The target is an HTH luxR-type domain-containing protein from Streptomycetaceae.

Target sequence: MAIDEHWDDVDFRILALMRDGLSDATIGRKLSRGHRTIQRRICHMMASLGVSGRFALGLKVAELNLLAGQDATGHARELTGLRQ

Starting minibinder: PSEAEREAAAQRFKELEVAAFDEIWGLMSEDARDRVDAALYGDDPDEPLPLEERARNARVVARNLLRKSKLSPRARRLLREYVEAIKEVLRLNQ

Backbone model:
């Protein structure tokens, strides 16, 4: 599946900050973006993964292990890319 | 001014932006929230606005909010500190 090839570092940073329990508004301020931009990106991620809602998004992200090694800065260390 | 000084000022500006708006966001109408975000960050640009532009935008927004008589003492204090951080960013980038 090539879903994460269409996502950029901002999308992964949003997911990590959601995992930390931050609101869309606070996420936006940390990323120097408006809260509507954060909402739009979350909707695009939900559509990309075929889920309807943030709880389902979180479950799918965990199922696919998309945040392994991700920190709040959005710099991902892909666990699956190392095959170890 | 050194790059380290510019980076520290930018970081404090962002930290105070988060703190000040976390304090007041729940008190703002949906229309006010949308207007403030558009004023601060622009109309959904592909990349964040340059730091100097964000600071100039933030100065206008923060000064307007400080004119409101209904701010809590904590919100007013945070917004004043935010304005000082904005001034420092702008000073270091002139």
């Amino acid at each position: 599946m090539a879903i994460d090839e269409h996502w950029d570092d901002v999308d992964f940073r949003i997911l990590a900050l959601m995992r930390d329990g931050l609101s869309d508004a606070t996420i936006g301020r940390k990323l120097s973006r408006g809260h509507r931009t954060i909402q739009r990106r979350i909707c695009h991620m939900m559509a990309s993964l075929g889920v309807s809602g943030r709880f389902a998004l979180g479950l799918k992200v965990a199922e696919l292990n998309l945040l392994a090694g991700q920190d709040a800065t959005g710099h991902a260390r892909e666990l699956t890319g190392l095959r170890q | 001014p050194s790059e380290a000084e510019r980076e520290a000022a930018a970081q404090r500006f962002k930290e105070l932006e988060v703190a000040a708006f976390d304090e007041i966001w729940g008190l703002m109408s949906e229309d006010a929230r949308d207007r403030v975000d558009a004023a601060l960050y622009g109309d959904d640009p592909d990349e964040p606005l340059p730091l100097e532009e964000r600071a100039r935008n933030a100065r206008v927004v923060a000064r307007n909010l400080l004119r409101k008589s209904k701010l809590s003492p904590r919100a007013r204090r945070l917004l004043r500190e935010y304005v000082e951080a904005i001034k420092e960013v702008l000073r270091l980038n002139q």

All structures and binding outcomes here are predictions from modelled target–binder complexes, not measurements.

## Round 1

We replace D with E at binder positions 34, 44 and 46. D34, in helix 2, hydrogen bonds to target H35 and pairs with R36. In the following loop, D44 engages target T37 and R40, while D46 grazes R33.

The predicted effect is negative. The salt bridges survive, but the hydrogen bonds from positions 34 and 44 go, although binder E30 picks up target H35. Longer acids may preserve charge attraction while spoiling hydrogen-bond geometry.

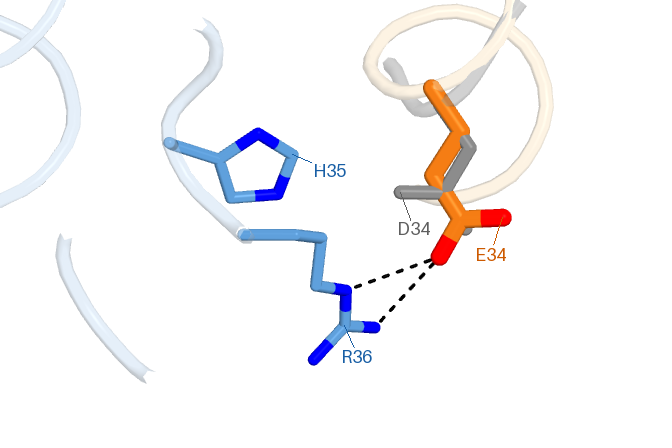
D to E at position 34 near target H35 and R36, with the old side chain gray, the new one orange and target residues blue. In every panel, a dashed line is a polar contact in that particular model; the text counts only contacts that most of the models share.

## Round 2

Back on the starting design, V becomes A at position 18, where helix 1 rests against target R29.

This variant is predicted to bind far more weakly, with no reliable pose. Alanine probably offers too little surface to support the arginine's aliphatic stem.

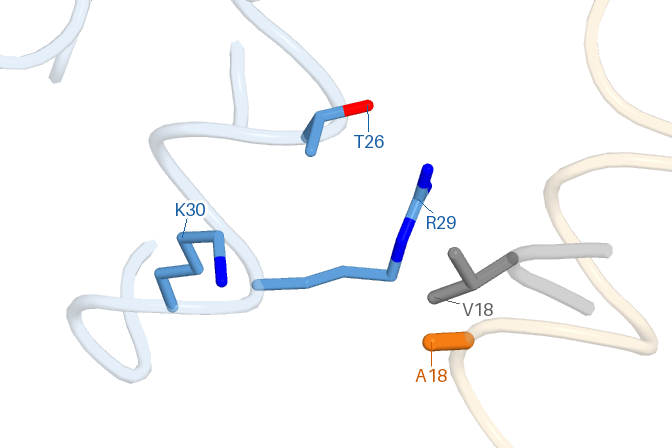
V to A at position 18, with target T26, R29 and K30.

## Round 3

The replacement is Y to D at position 41, whose ring in helix 2 lies against target R29, S32, R33 and G34.

The predicted effect is strongly negative, and the docking becomes uncertain. Even beside arginines, a small acid apparently cannot substitute for a broad ring.

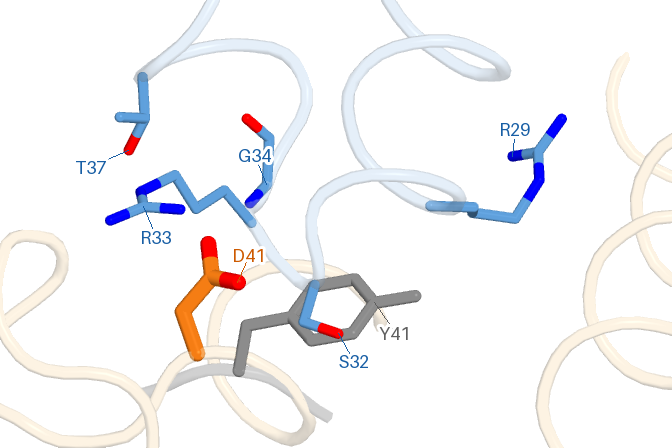
Y to D at position 41, overlaid on the earlier pose near target R29 and S32 to G34.

## Round 4

D becomes E at position 37, and D becomes R at 46. D37, in helix 2, contacts target G34 and hydrogen bonds to the backbone and side chain of H35; D46 brushes target R33.

Binding is predicted to be much weaker, with no settled complex. Glutamate may overshoot H35, or the new arginine may repel R33.

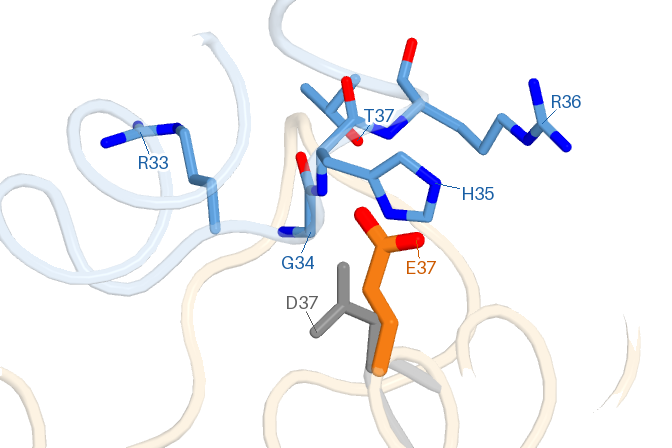
D to E at position 37, overlaid on the earlier pose beside target R33 to T37.

## Round 5

This round combines K to Y at position 14, E to R at 17 and D to N at 34. In helix 1, K14 hydrogen bonds to the backbone of target K30 and E17 skims R29; D34 holds target H35 and R36.

The predicted effect is sharply negative, leaving no dependable pose. Removing acids and adding arginine plausibly suits this basic surface poorly.

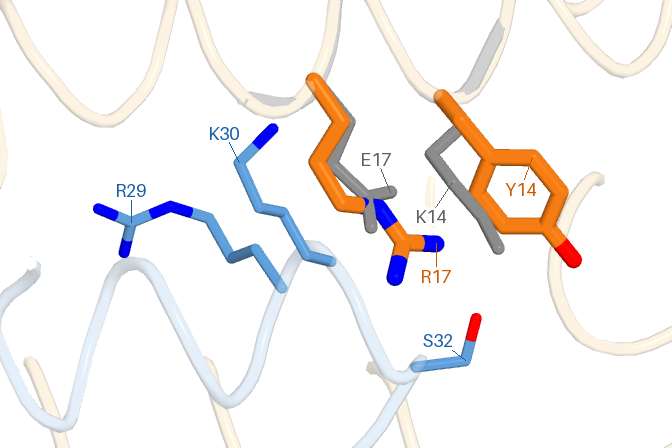
K to Y at position 14 and E to R at 17, overlaid on the earlier pose near target R29, K30 and S32.

## Round 6

V becomes I at position 83, in helix 4, which has no lasting target contact.

The design is predicted to bind more tightly and becomes the best design so far. I83 stays off the interface, but binder K14 shifts its backbone hydrogen bond from target K30 to R29, and binder Y41 loses target G34. Altered packing within the binder might be responsible.

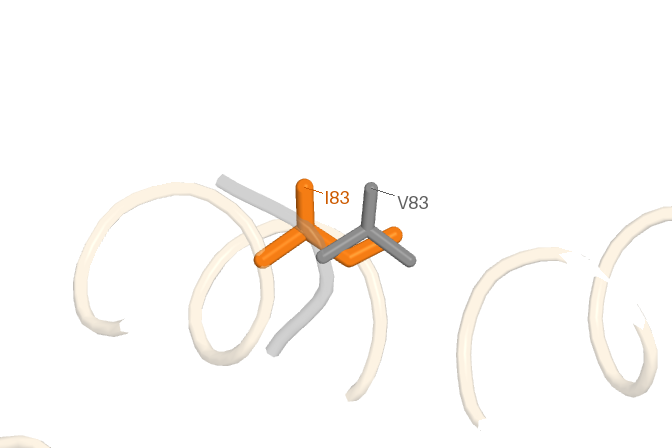
V to I at position 83, with no target residue close enough to draw.

## Round 7

We try P to D at position 45 and R to Q at 54. The loop proline makes no steady target contact; R54, in helix 3, leans on and hydrogen bonds to target S32.

The predicted effect is positive, and both replacements are carried forward. D45 forms salt bridges with target R33 and R41 and contacts T37, while binder D44 releases target T37 and R40. Q54 keeps the S32 bond. Added acid and reduced positive charge could both help.

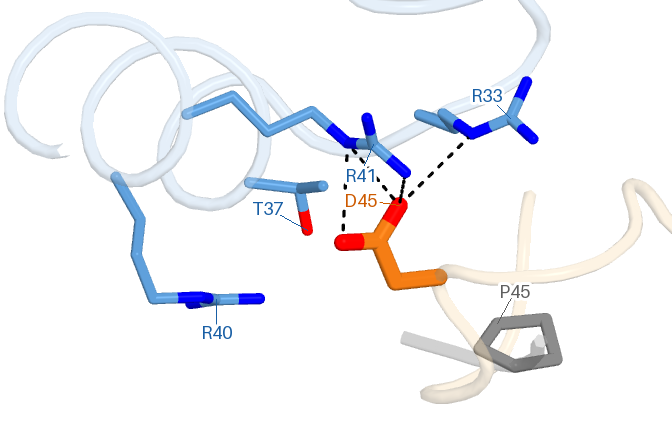
P to D at position 45, with the old binder overlaid on the new pose near target R33, T37, R40 and R41.

## Round 8

The replacements are D to F at position 34, L to R at 40 and P to L at 48. D34 pairs with target R36, L40 grazes target R29 from helix 2, and loop residue P48 skims target L31 to R33.

The variant is predicted to bind far more weakly than the best design so far, and its placement is unclear. Losing a salt bridge while putting arginine near R29 may explain it.

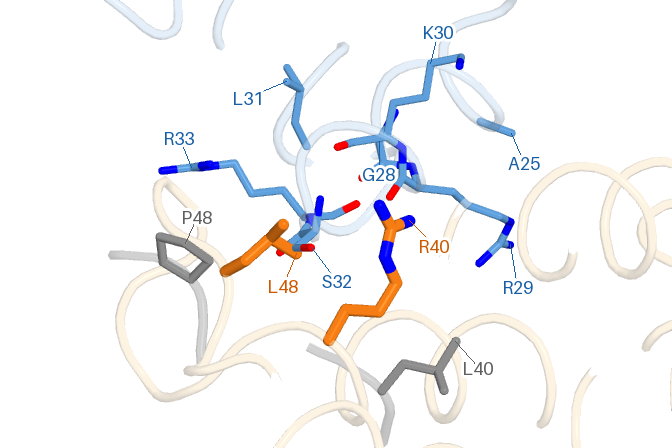
L to R at position 40 and P to L at 48, overlaid on the earlier pose near target R29 to R33.

## Round 9

Helix 1 takes E to T at position 17, F to V at 21 and D to E at 22. E17 lightly touches target R29, F21 packs against it, and D22 hydrogen bonds to target T26.

No convincing complex emerges, and the predicted effect is strongly negative. Losing the ring against R29 is one plausible cause.

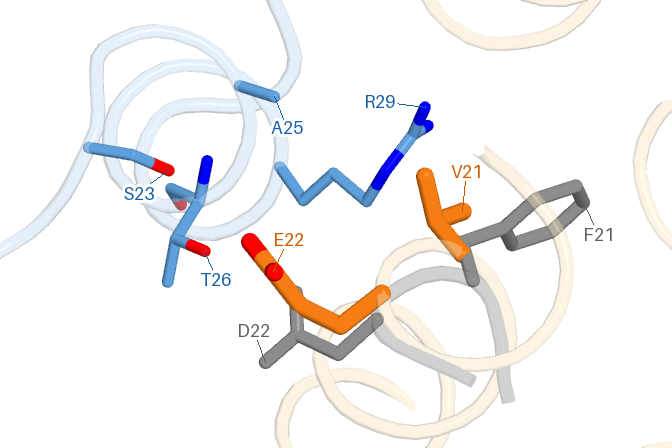
D to E at position 22 and F to V at 21, overlaid on the earlier pose near target T26 and R29.

## Round 10

Here D becomes Y at position 34, D becomes Q at 46 and P becomes L at 48. D34 pairs with target R36, D46 has a backbone hydrogen bond to target R33, and P48 sits lightly alongside.

Predicted binding is much weaker, without a trustworthy pose. Lost negative charge or a floppier loop could contribute.

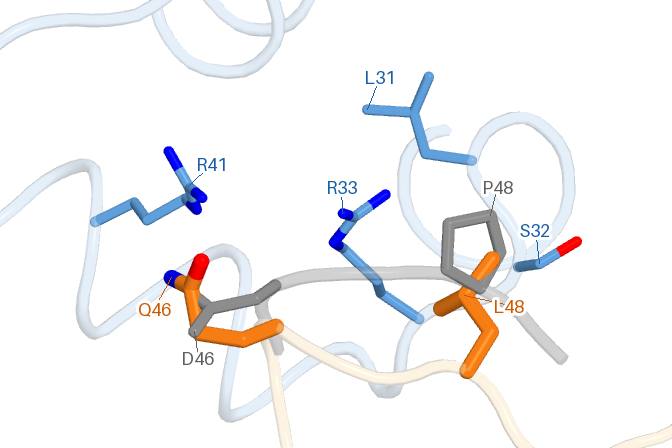
P to L at position 48 and D to Q at 46, with target L31, S32, R33 and R41.

## Round 11

We combine E to F at position 17, D to S at 37 and Y to F at 41. E17 brushes target R29, which now also pairs with D37 and hydrogen bonds to Y41. D37 still grips target H35.

The predicted effect is heavily negative, and the pose is unresolved. Stripping polar partners from R29 is a likely contributor.

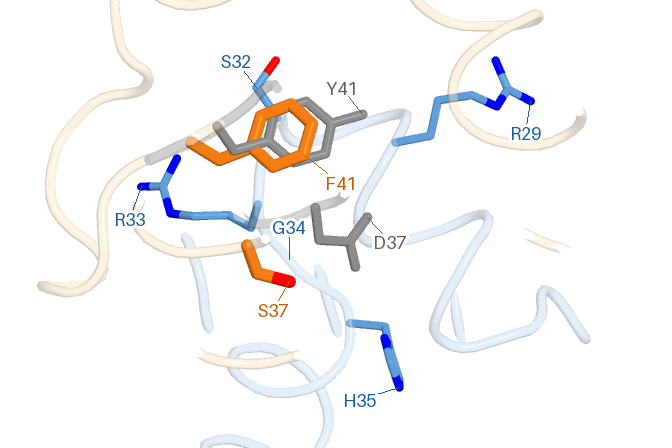
Y to F at position 41 and D to S at 37, with target R29 and S32 to H35.

## Round 12

D becomes L at position 22, D becomes T at 34 and E becomes A at 47. The aspartates engage target T26 and R36 respectively; E47, in the loop, grazes target R33.

This design is predicted to bind far more weakly and finds no reliable placement. Every replacement removes an acid, probably reducing attraction to the target.

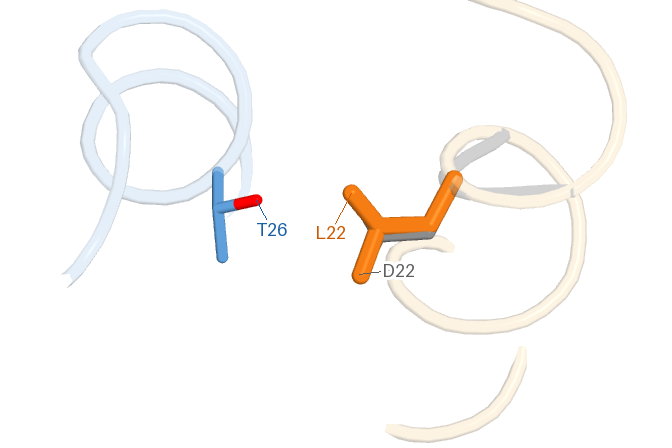
D to L at position 22, overlaid on the earlier pose beside target T26.

## Round 13

The replacements are L to S at position 27, in helix 1, and K to P at 70, in a loop. Neither residue holds a target contact.

The predicted effect is neutral, and neither is kept. The new residues also stay clear of the target, which may explain the tolerance.

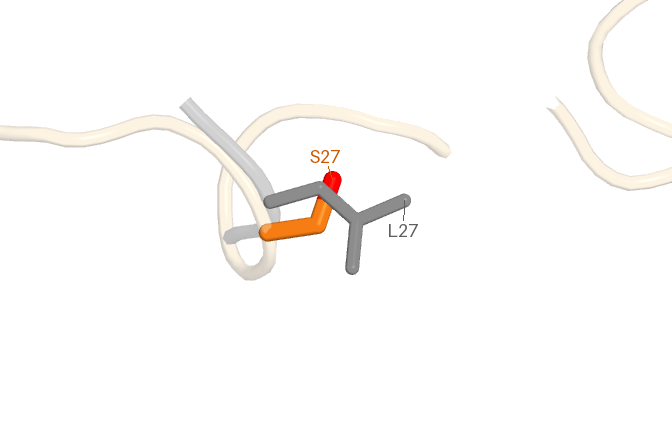
L to S at position 27, with no target residue within drawing range.

## Round 14

Next come K to Y at position 14, D to H at 34 and D to A at 37. K14 contacts target R29, K30 and S32; the aspartates engage target R36 and the R29, G34 and H35 patch respectively.

Binding is predicted to weaken greatly, with the docking in doubt. Several polar anchors change together, so none can be singled out.

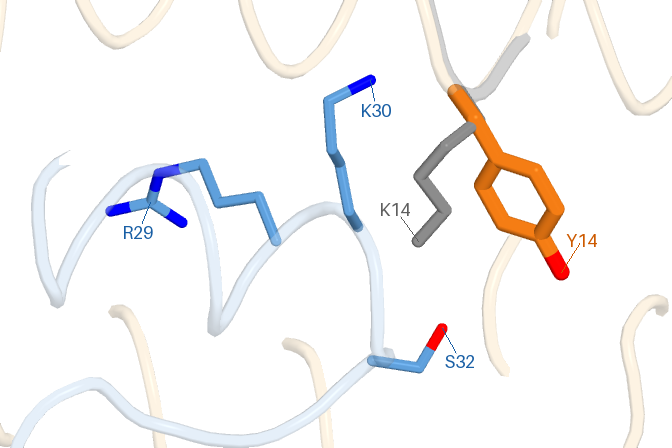
K to Y at position 14, overlaid on the earlier pose near target R29, K30 and S32.

## Round 15

D becomes N at position 37, where the carboxylate pairs with target R29 and hydrogen bonds to H35.

The predicted effect is strongly negative, though a pose remains. N37 bonds to the backbone of target A25, R33 and H35, but loses the salt bridge and the H35 side-chain bond. Binder W25 leaves target H35, and binder D45 loses its salt bridges. Since glutamate also fared badly, albeit in combination, this site probably needs aspartate's charge and short reach together.

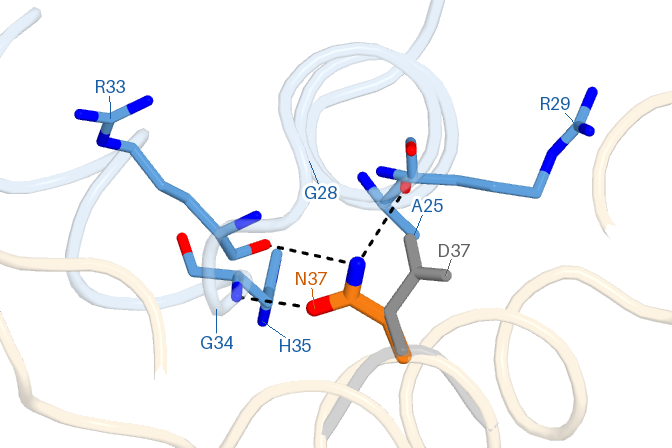
D to N at position 37, with the old binder overlaid on the new pose near target A25, R29 and R33 to H35.

## Round 16

We make E to R at position 17, V to I at 18 and D to F at 22. E17 and V18 lightly contact the area around target R29, and D22 bonds to target T26.

The variant is predicted to bind much more weakly, with no clear pose. Charge repulsion, crowding or the missing T26 bond could each matter.

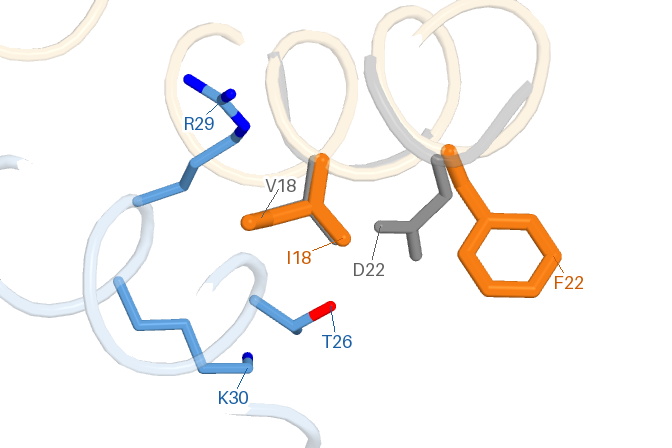
D to F at position 22 and V to I at 18, overlaid on the earlier pose near target T26, R29 and K30.

## Round 17

E becomes P at position 17, P becomes S at 50 and Q returns to R at 54. E17 skims target R29, loop residue P50 has no stable target contact, and Q54 bonds to target S32.

The predicted effect is severely negative, and no firm pose results. Arginine at 54 docked in earlier designs, so proline disrupting helix 1 is a likelier suspect.

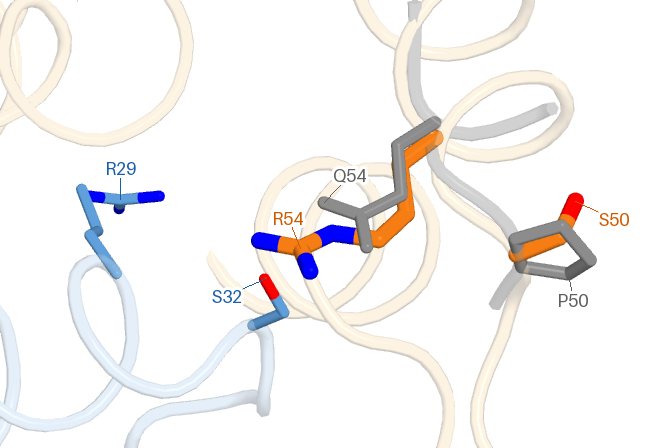
Q to R at position 54 and P to S at 50, overlaid on the earlier pose near target R29 and S32.

## Round 18

R becomes Q at position 76, in helix 4, away from the interface.

Predicted binding is essentially unchanged, and R76 stays. Glutamine makes no target contact either, suggesting that removing a distant positive charge does little.

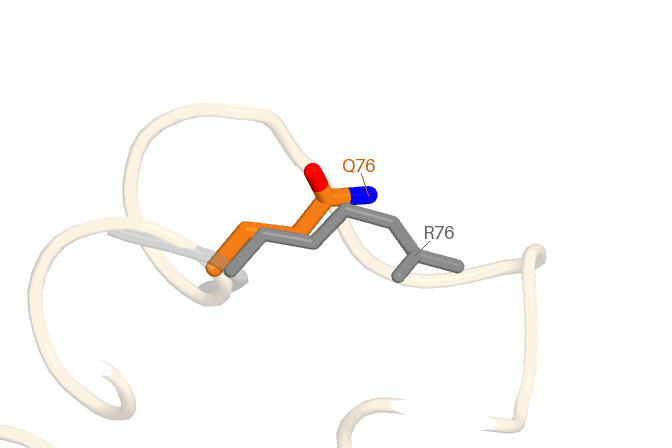
R to Q at position 76, with no target residue near enough to show.

## Round 19

The replacements are P to S at position 1, at the N-terminus, plus V to R at 60 and L to F at 65, both in helix 3. None of these residues steadily touches the target.

The predicted effect is positive, and all are kept. They remain off the interface, yet binder Y41 regains target G34 and binder D44 takes up target R33, while binder D45 releases target R33 and T37. The contacts do not reveal which replacement helps, or why.

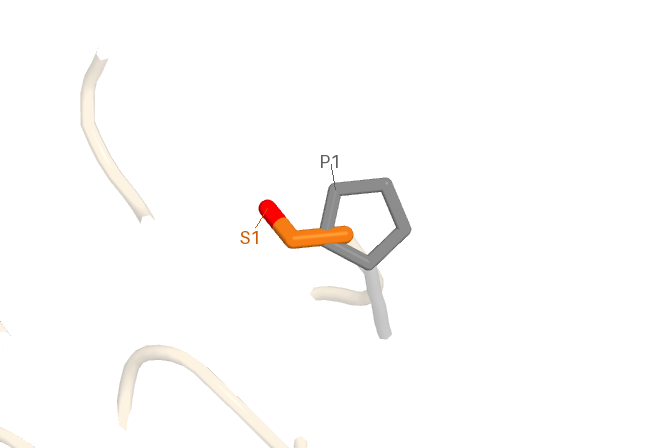
P to S at position 1, with no target residue close enough to draw.

## What the target wants

The best design overall carries the replacements from rounds 6, 7 and 19 and is predicted to bind far more tightly than the start, with a confidently modelled interface.

Final sequence: SSEAEREAAAQRFKELEVAAFDEIWGLMSEDARDRVDAALYGDDDDEPLPLEEQARNARRVARNFLRKSKLSPRARRLLREYIEAIKEVLRLNQ

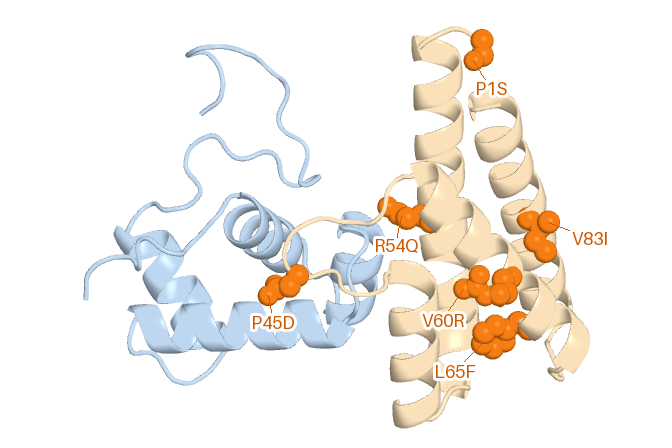
The final complex, with the target pale blue, the binder pale orange and side chains that differ from the start as orange spheres.

The predictions favor a binder that meets this arginine-rich surface with well-placed acids and broad packing surfaces. Single replacements give the clearest evidence: aspartate at binder position 37 for target H35, tyrosine at 41 across target R29 and S32 to G34, and valine rather than alanine at 18.

The modelled interface also uses binder F21 and D22 around target R29 and T26, W25 against target A25 and H35, and the acids E30 and D34 at target R36. Binder K14 and Q54 supply hydrogen bonds around target S32, while the aspartate loop at 44 to 46 engages target R33, T37 and R41. These assignments rest on contacts and combined replacements, so they are less certain.

The predictions argue against neutralizing or lengthening the interface aspartates, shrinking the packing residues, adding arginine beside the target's arginines, or putting proline within helix 1. They leave more freedom away from the interface, where replacements can be neutral or helpful.